# Reshaping a minibinder against ribosomal protein S7

The binder covers a mostly helical surface of ribosomal protein S7 from *Prototheca zopfii*, where a band of hydrophobic side chains runs between lysines, asparagines and a few acidic residues.

Target sequence: MEHVNQNKINLLEIQQIKNKMNPAVLTLNKFINLIMIDGKKTKAIKLFNDALTLLQKRVQLEMQNEKNKNISKSKDVLHIVFQAISNVTPCLEVRKVRRAGTTYLVPAMVSDTRGRGQGIRWIIEAARERRKNKSLSFAQCLAEELYLAANKQGKAREKRKELHNVALANRAFARYRWW

Starting binder sequence: QDEYEKMLEEAQEVLEEGEEAKDKGDKEELEELLIEMIEIYKDVKENVEDEFVRRSAKNFLILFLVMLED

The predicted pose of the binder on its target:
Amino acid sequence: MEHVNQNKINLLEIQQIKNKMNPAVLTLNKFINLIMIDGKKTKAIKLFNDALTLLQKRVQLEMQNEKNKNISKSKDVLHIVFQAISNVTPCLEVRKVRRAGTTYLVPAMVSDTRGRGQGIRWIIEAARERRKNKSLSFAQCLAEELYLAANKQGKAREKRKELHNVALANRAFARYRWW
Amino acid sequence: QDEYEKMLEEAQEVLEEGEEAKDKGDKEELEELLIEMIEIYKDVKENVEDEFVRRSAKNFLILFLVMLED
């Protein structure tokens, strides 16, 4: 066996690790891109990382209290973020469809990709609205909205309920789904 | 325990150095830092039983990979 530099990881191994993590990377990349302003991705990553630190502290405090049974028992902060996204991801969408001069609100099942995107947008919007008229950082607001979403609470969860209510109210028009 | 917490501090420093290297456009440094982050992840995965430490190391690697995405 040749004594090659054992501190170096070969290219194949690097690619295998990247492939294993790719689903999480794609979801978080979408999250971070939706936070990003003026193409400043490094700043958005820093804001997101700061929010994760605050979220981790918030969850650790609640685990000591043991009152909140809706939070995952995992200490993995990214697992909590994915739980938050899952809890606010809608199952349905509603699109306007024009037929014979009449516009209908047509409900349908939403794709996983589109639904997750909508859920992420609702979390970010809720964080931005929470920040208004307060001396709170965006990272603090995002951490709190992620915490609430992980507990099936908060404005993002309310947006999901509102969309579902509209879809159900228009269930008779589901036959006009063309997509 | 304290040794593994220092490993997580190192991972945080690697991420921060990566952010600076990205801002400078230093692709060689980014590749070196990615390898360092992967090594931290593997060392923790293979040698640490604490689930918080194991998942934290994985999370730092995921965030580094997100930083590298367009």

All complexes here are modelled and all outcomes are predicted from them, with nothing measured.

The binder has 70 residues in three helices. Helix 3 lies along target Met21, Val25, Leu28 and Ile45, helix 2 meets target Glu13 and Ile14, and helix 1 passes target Thr42. Each variant is built on the best design so far, called the template, and every replacement is in the binder.

## 1. Glu19→Ala + Leu63→Lys

Predicted binding is weaker with this pair. In the template, Glu19 on helix 1 rests against target Thr42, and Leu63 on helix 3 against target Phe48. The variant has no reliable pose. Putting a charge beside an aromatic ring in a hydrophobic patch may be costly, but so may shortening Glu19.

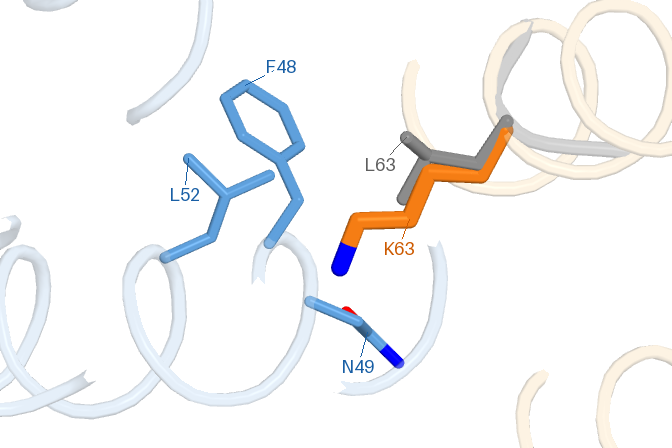
Leu63→Lys overlaid on the template pose near target Phe48, Asn49 and Leu52, with the old side chain gray, the new one orange and target residues blue. The close-ups each come from a single predicted structure, whose polar contacts are dashed; the discussion ignores those that don't recur across predictions.

## 2. Lys22→Leu + Tyr41→Phe + Leu61→Asn

This variant ranks worse. Binder Tyr41 on helix 2 and Leu61 on helix 3 both lie against target Met21, while Lys22 on helix 1 only grazes target Thr42. Asparagine is plausibly a poor partner for methionine, though the modelled complex is too uncertain to show this.

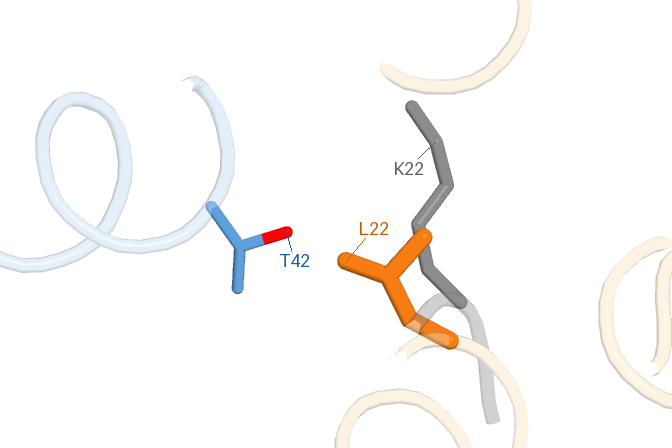
Lys22→Leu overlaid on the template pose beside target Thr42.

## 3. Leu15→Arg + Glu39→Asp + Leu65→Val

Together these come out behind in the prediction. Binder Leu15 and Glu39 are marginal contacts, near target Asn49 and target Asn7 and Lys8 respectively. Leu65 on helix 3 sits against target Lys18, Met21 and Val25. Valine might not reach that patch, but the variant cannot be placed with confidence.

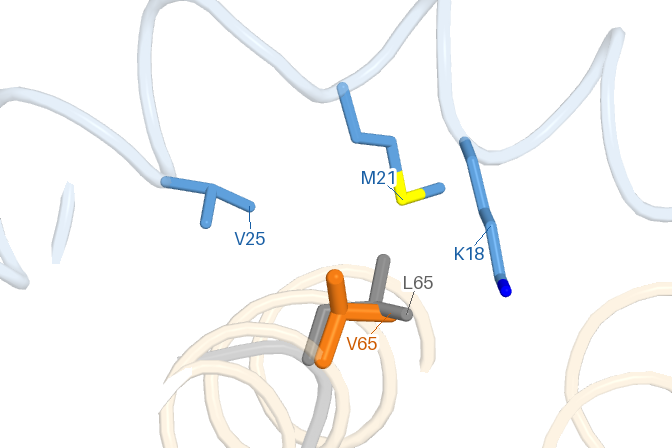
Leu65→Val overlaid on the template pose with target Lys18, Met21 and Val25.

## 4. Asp23→Ala + Tyr41→Phe + Met67→Arg

The result is expected to be a weaker binder. Asp23 on helix 1 hydrogen-bonds to target Thr42, which an alanine side chain cannot do. Met67 on helix 3 covers target Ile45, an unpromising neighbour for arginine, and binder Tyr41 loses its hydroxyl. No dependable pose emerges, and the effects cannot be separated.

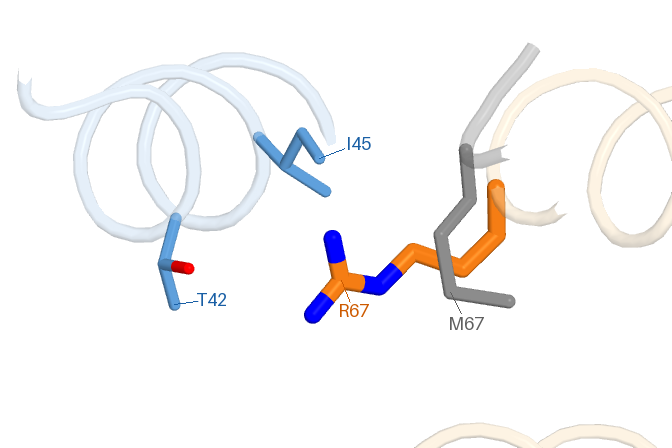
Met67→Arg with target Thr42 and Ile45.

## 5. Asp23→Asn + Val66→Ser

The pair ranks worse than the template. Val66, near the end of helix 3, nestles among target Val25, Leu28, Asn29 and Ile32. Serine would offer less nonpolar surface there, whereas binder Asn23 could in principle still bond to target Thr42. That points tentatively to the serine, although the variant's placement is unresolved.

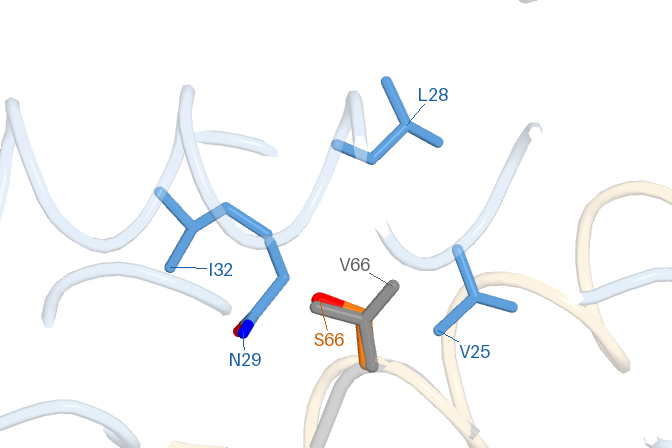
Val66→Ser overlaid on the template pose among target Val25, Leu28, Asn29 and Ile32.

## 6. Glu19→Gln + Phe52→Tyr + Asp70→Ser

These replacements weaken predicted binding. Binder Glu19 touches target Thr42, Phe52 on helix 3 leans on target Gln56, and the terminal Asp70 skims target Asn29, Asn33 and Lys41. Removing acidic groups near a lysine-rich surface may hurt, but there are no trustworthy new contacts to examine.

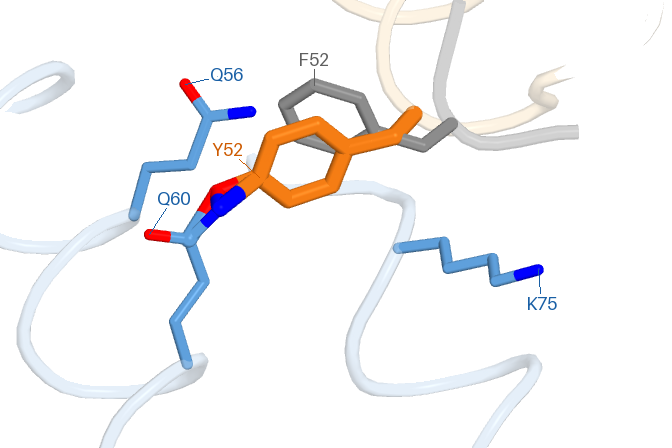
Phe52→Tyr with target Gln56, Gln60 and Lys75.

## 7. Leu61→Lys + Ile62→Leu

The prediction puts this variant behind. Both helix 3 residues originally touch target Met21, and Ile62 also reaches target Ala24 and Leu78. Lysine adds a charge, while leucine keeps the hydrophobic volume but moves the branch point. The model finds no convincing way to seat the result.

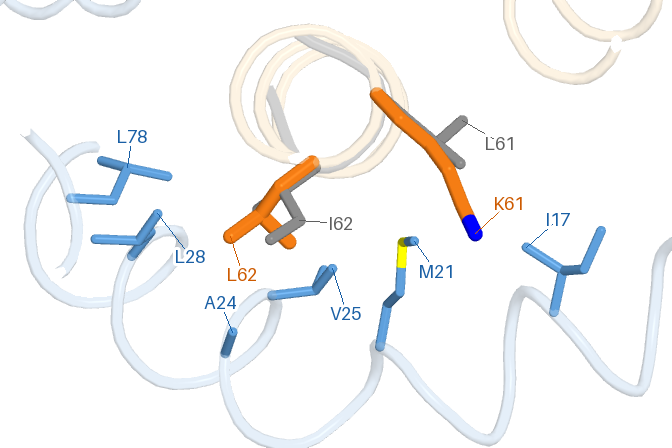
Leu61→Lys + Ile62→Leu overlaid on the template pose around target Met21, Ala24, Val25 and Leu78.

## 8. Leu61→Lys + Leu65→Ile

This pair ranks about the same, and the starting design remains the template. The binder adopts a different pose, in which neither new residue keeps a steady contact, whereas both leucines lay on target Met21. The tie therefore says little about their fit at the original site. It does caution against blaming variant 7 on the lysine alone.

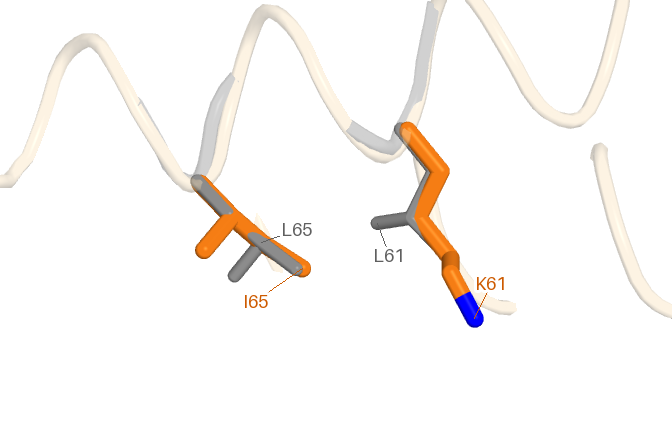
Leu61→Lys + Leu65→Ile with the old binder overlaid on the new pose and no target residue near enough to draw.

## 9. Asp23→Asn + Val66→Tyr

Here predicted binding is weaker. Binder Asp23 loses its charge beside target Thr42, and a large ring replaces the compact valine next to target Val25 and Leu28. Crowding is a reasonable guess, but the pose is uncertain and the asparagine, shared with variant 5, could contribute to both results.

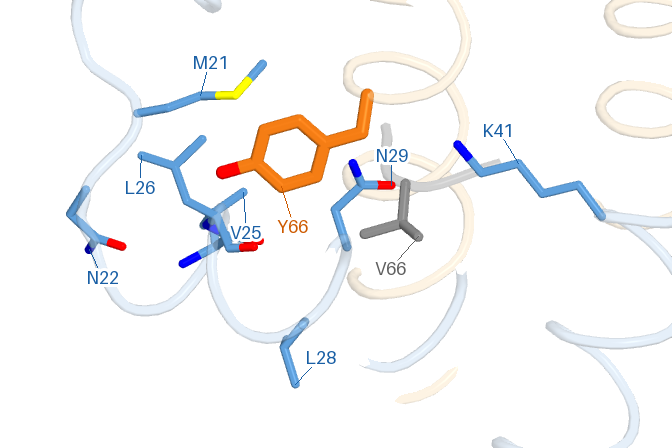
Val66→Tyr with target residues including Val25, Leu28, Asn29 and Lys41.

## 10. Leu34→Val + Glu39→Asp + Asp70→Thr

This combination ranks worse. All three positions are peripheral: on helix 2, Leu34 brushes target Lys18 and Glu39 target Asn7 and Lys8, while Asp70 lies loosely by target Asn29 and Lys41. Such faint contacts do not explain why the variant lacks a well-defined pose.

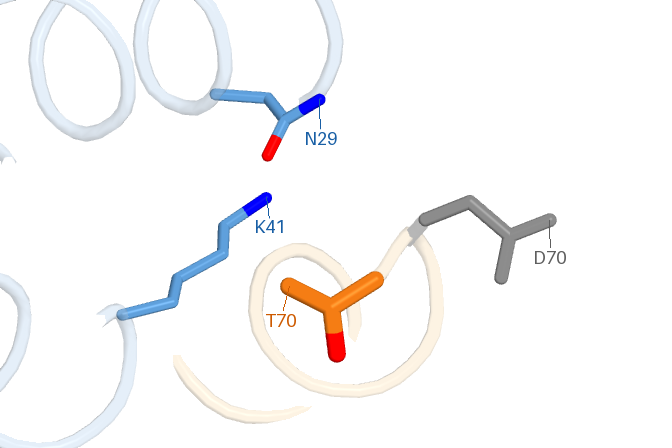
Asp70→Thr with target Asn29 and Lys41.

## 11. Leu61→Val + Leu65→Arg

A weaker binder is expected from these replacements. The template's leucines flank target Met21, with Leu65 also touching target Lys18 and Val25. Valine has less reach, and arginine brings positive charge toward that lysine. Either could matter, though no firm pose is available to check.

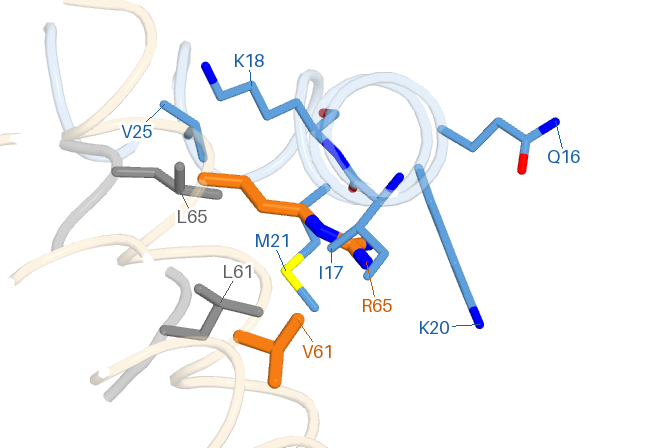
Leu61→Val + Leu65→Arg overlaid on the template pose near target Ile17, Lys18, Met21 and Val25.

## 12. Arg55→Gln + Val66→Gln

The variant comes out behind in the prediction, so the template is still the starting design. Arg55 on helix 3 originally lies against target Asp76. At binder position 66, glutamine would push a longer, polar group toward target Val25, Leu28 and Ile32. That looks a poor match, but the new arrangement is undetermined.

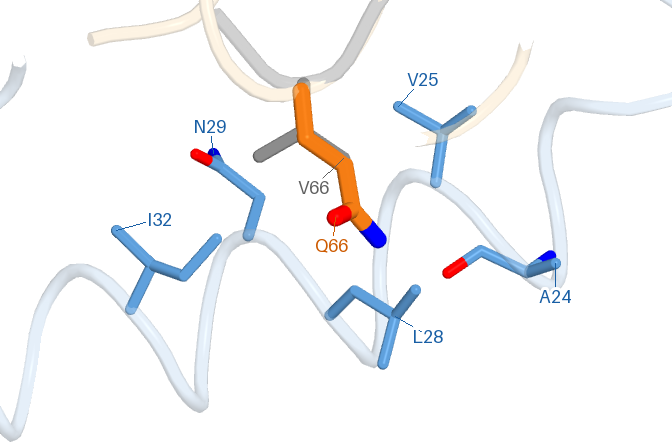
Val66→Gln overlaid on the template pose among target Ala24, Val25, Leu28, Asn29 and Ile32.

## 13. Arg55→Gln + Met67→Leu

Predicted binding is far stronger, and this variant becomes the template. Where arginine simply rested on target Asp76, binder Gln55 touches target Gln56, Asp76 and Val77, hydrogen-bonding to Asp76 and the backbone of Val77. Binder Leu67 keeps the contact with target Ile45 using a less flexible side chain.

Nearby, binder Ser56 and the backbone of Phe52 gain hydrogen bonds to target Gln56, and Phe52 reaches target Lys57. Binder Asn59 and Leu63 lose their packing with target Leu78 and Phe48 respectively. The new polar network may explain the gain, but neither replacement is tested alone. Since variant 12 also carries Gln55, its setback more likely reflects Val66→Gln or the absence of Leu67.

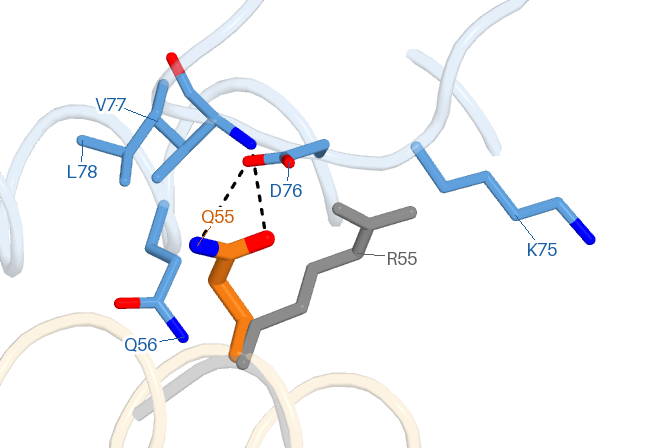
Arg55→Gln with the old binder overlaid on the new pose, near target Gln56, Asp76 and Val77.

## 14. Gln12→Tyr + Ile35→Val + Glu69→Ala

This set ranks better and is carried forward. On helix 1, Tyr12 hydrogen-bonds to target Asn49, which glutamine hardly reached. The other replacements give up contact: Val35 on helix 2 now only grazes target Ile14, and Ala69 in the tail loses packing with target Val25 and Asn29 while keeping its backbone bond to target Lys41.

Helix 1 engages more broadly, with Leu15 meeting target Ile45 and Glu16 forming a salt bridge to target Lys46. This may outweigh the approach of binder Lys22 to the like-charged target Lys41, and the loss of contacts from binder Ser56, Lys58 and Ile62 to target Gln56, Met21 and Val25 respectively.

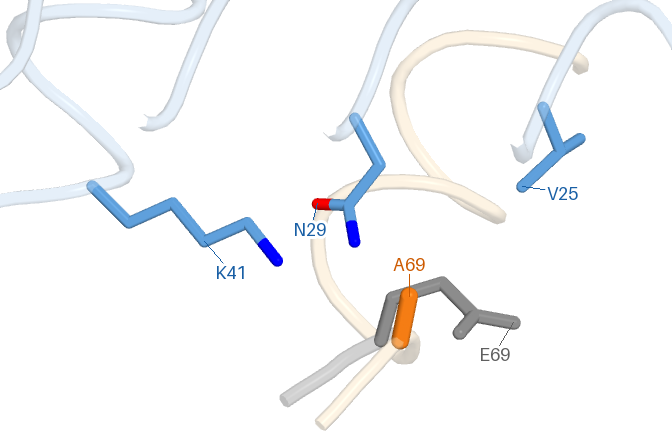
Glu69→Ala with target Val25, Asn29 and Lys41.

## 15. Glu31→Ile + Leu34→Arg

The pair falls far behind the template in the prediction. Binder Glu31 forms a salt bridge with target Lys18, and Leu34 lightly touches that lysine and target Ile14. Removing the acid and adding a base could turn local attraction into repulsion, although the variant yields no credible pose.

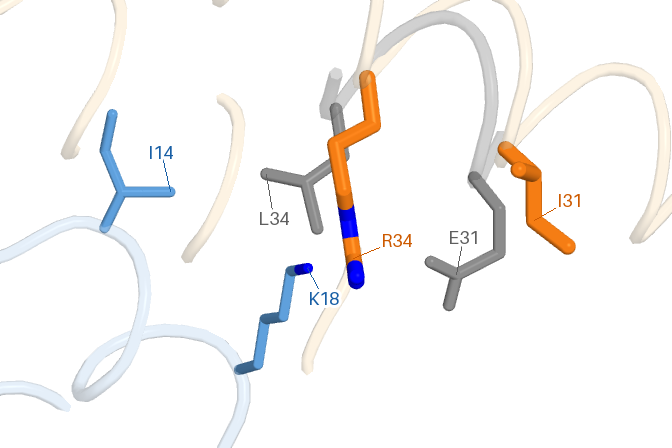
Glu31→Ile + Leu34→Arg with target Ile14 and Lys18.

## 16. Glu19→Lys + Val66→Ala + Leu67→Phe

This is expected to be a much weaker binder. Lysine reverses the charge beside target Thr42, alanine would underfill the space at target Val25, Leu28 and Ile32, and phenylalanine adds bulk over target Ile45. Each is a plausible liability, and the binder no longer settles into a clear position.

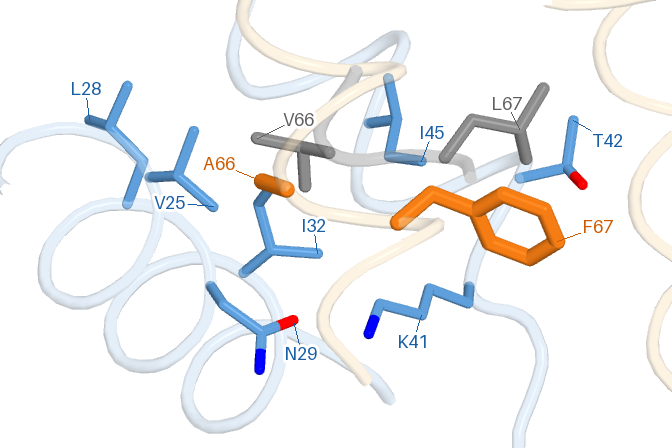
Val66→Ala + Leu67→Phe with target residues including Val25, Leu28, Ile32, Thr42 and Ile45.

## 17. Leu8→Arg + Glu16→Asp

Predicted binding is stronger, and both helix 1 replacements are kept. Leu8 had no stable target contact, whereas Arg8 just reaches target Asp50. Binder Asp16 preserves the salt bridge to target Lys46 with a shorter side chain.

Binder Tyr4 now lies against target Thr53 and hydrogen-bonds to it, and Tyr12 gains a bond to the backbone of target Lys46. Helix 1 may thus sit more snugly, offsetting the loss of binder Glu31's bridge to target Lys18 and Gln55's contact with target Gln56.

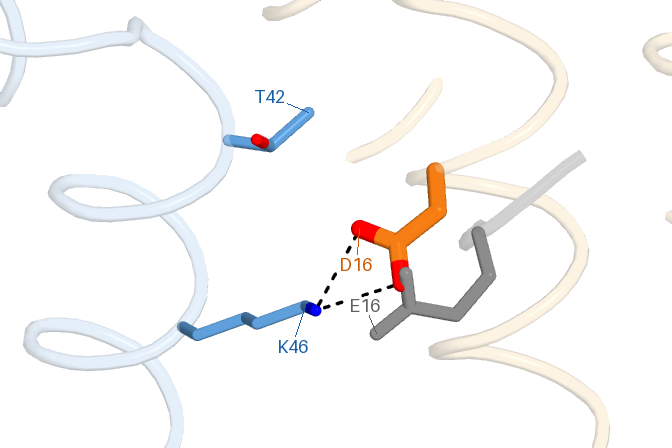
Glu16→Asp with target Thr42 and Lys46.

## The resulting design and what this target wants

Variant 17 is the best overall and ranks far better than the start. It carries Leu8→Arg + Gln12→Tyr + Glu16→Asp + Ile35→Val + Arg55→Gln + Met67→Leu + Glu69→Ala.

Final binder sequence: QDEYEKMREEAYEVLDEGEEAKDKGDKEELEELLVEMIEIYKDVKENVEDEFVRQSAKNFLILFLVLLAD

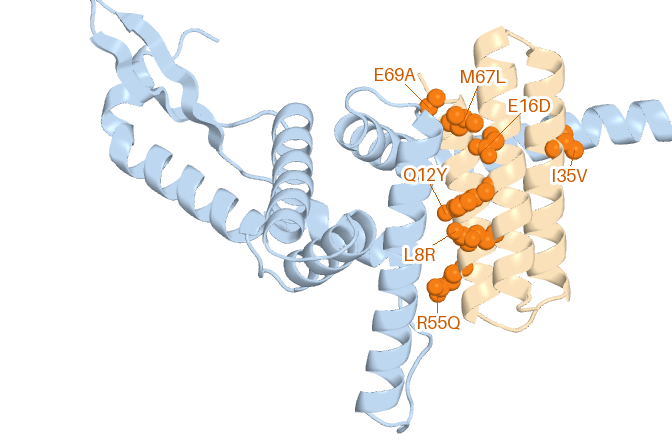
The whole final complex, with the target pale blue, the binder pale orange and side chains that differ from the start as orange spheres.

The predictions favor an aliphatic face on binder helix 3: Leu61, Ile62 and Leu65 around target Met21, compact Val66 against target Val25 and Leu28, and Leu63 and Leu67 over target Ile45. Helix 2 supports it with Ile38 on target Ile14 and Ile17, Tyr41 on target Met21, and Lys42 paired with target Glu13.

Around that core, they favor aromatic and hydrogen-bonding side chains. Binder Tyr4 and Tyr12 reach target Thr53 and Asn49, acidic Asp16 and Glu19 meet target Lys46 and Thr42, and Phe52 and Gln55 lie against target Gln56 and Asp76.

They disfavor variants that put charge at binder position 63 or 67, make Val66 smaller, bulkier or polar, or remove the acid at position 19, 23 or 31. Because every replacement came with others, these preferences are inferences. Overall, the predictions favor keeping the hydrophobic core closely fitted, extending polar contacts at its edges, and avoiding new positive charge beside the target's lysines.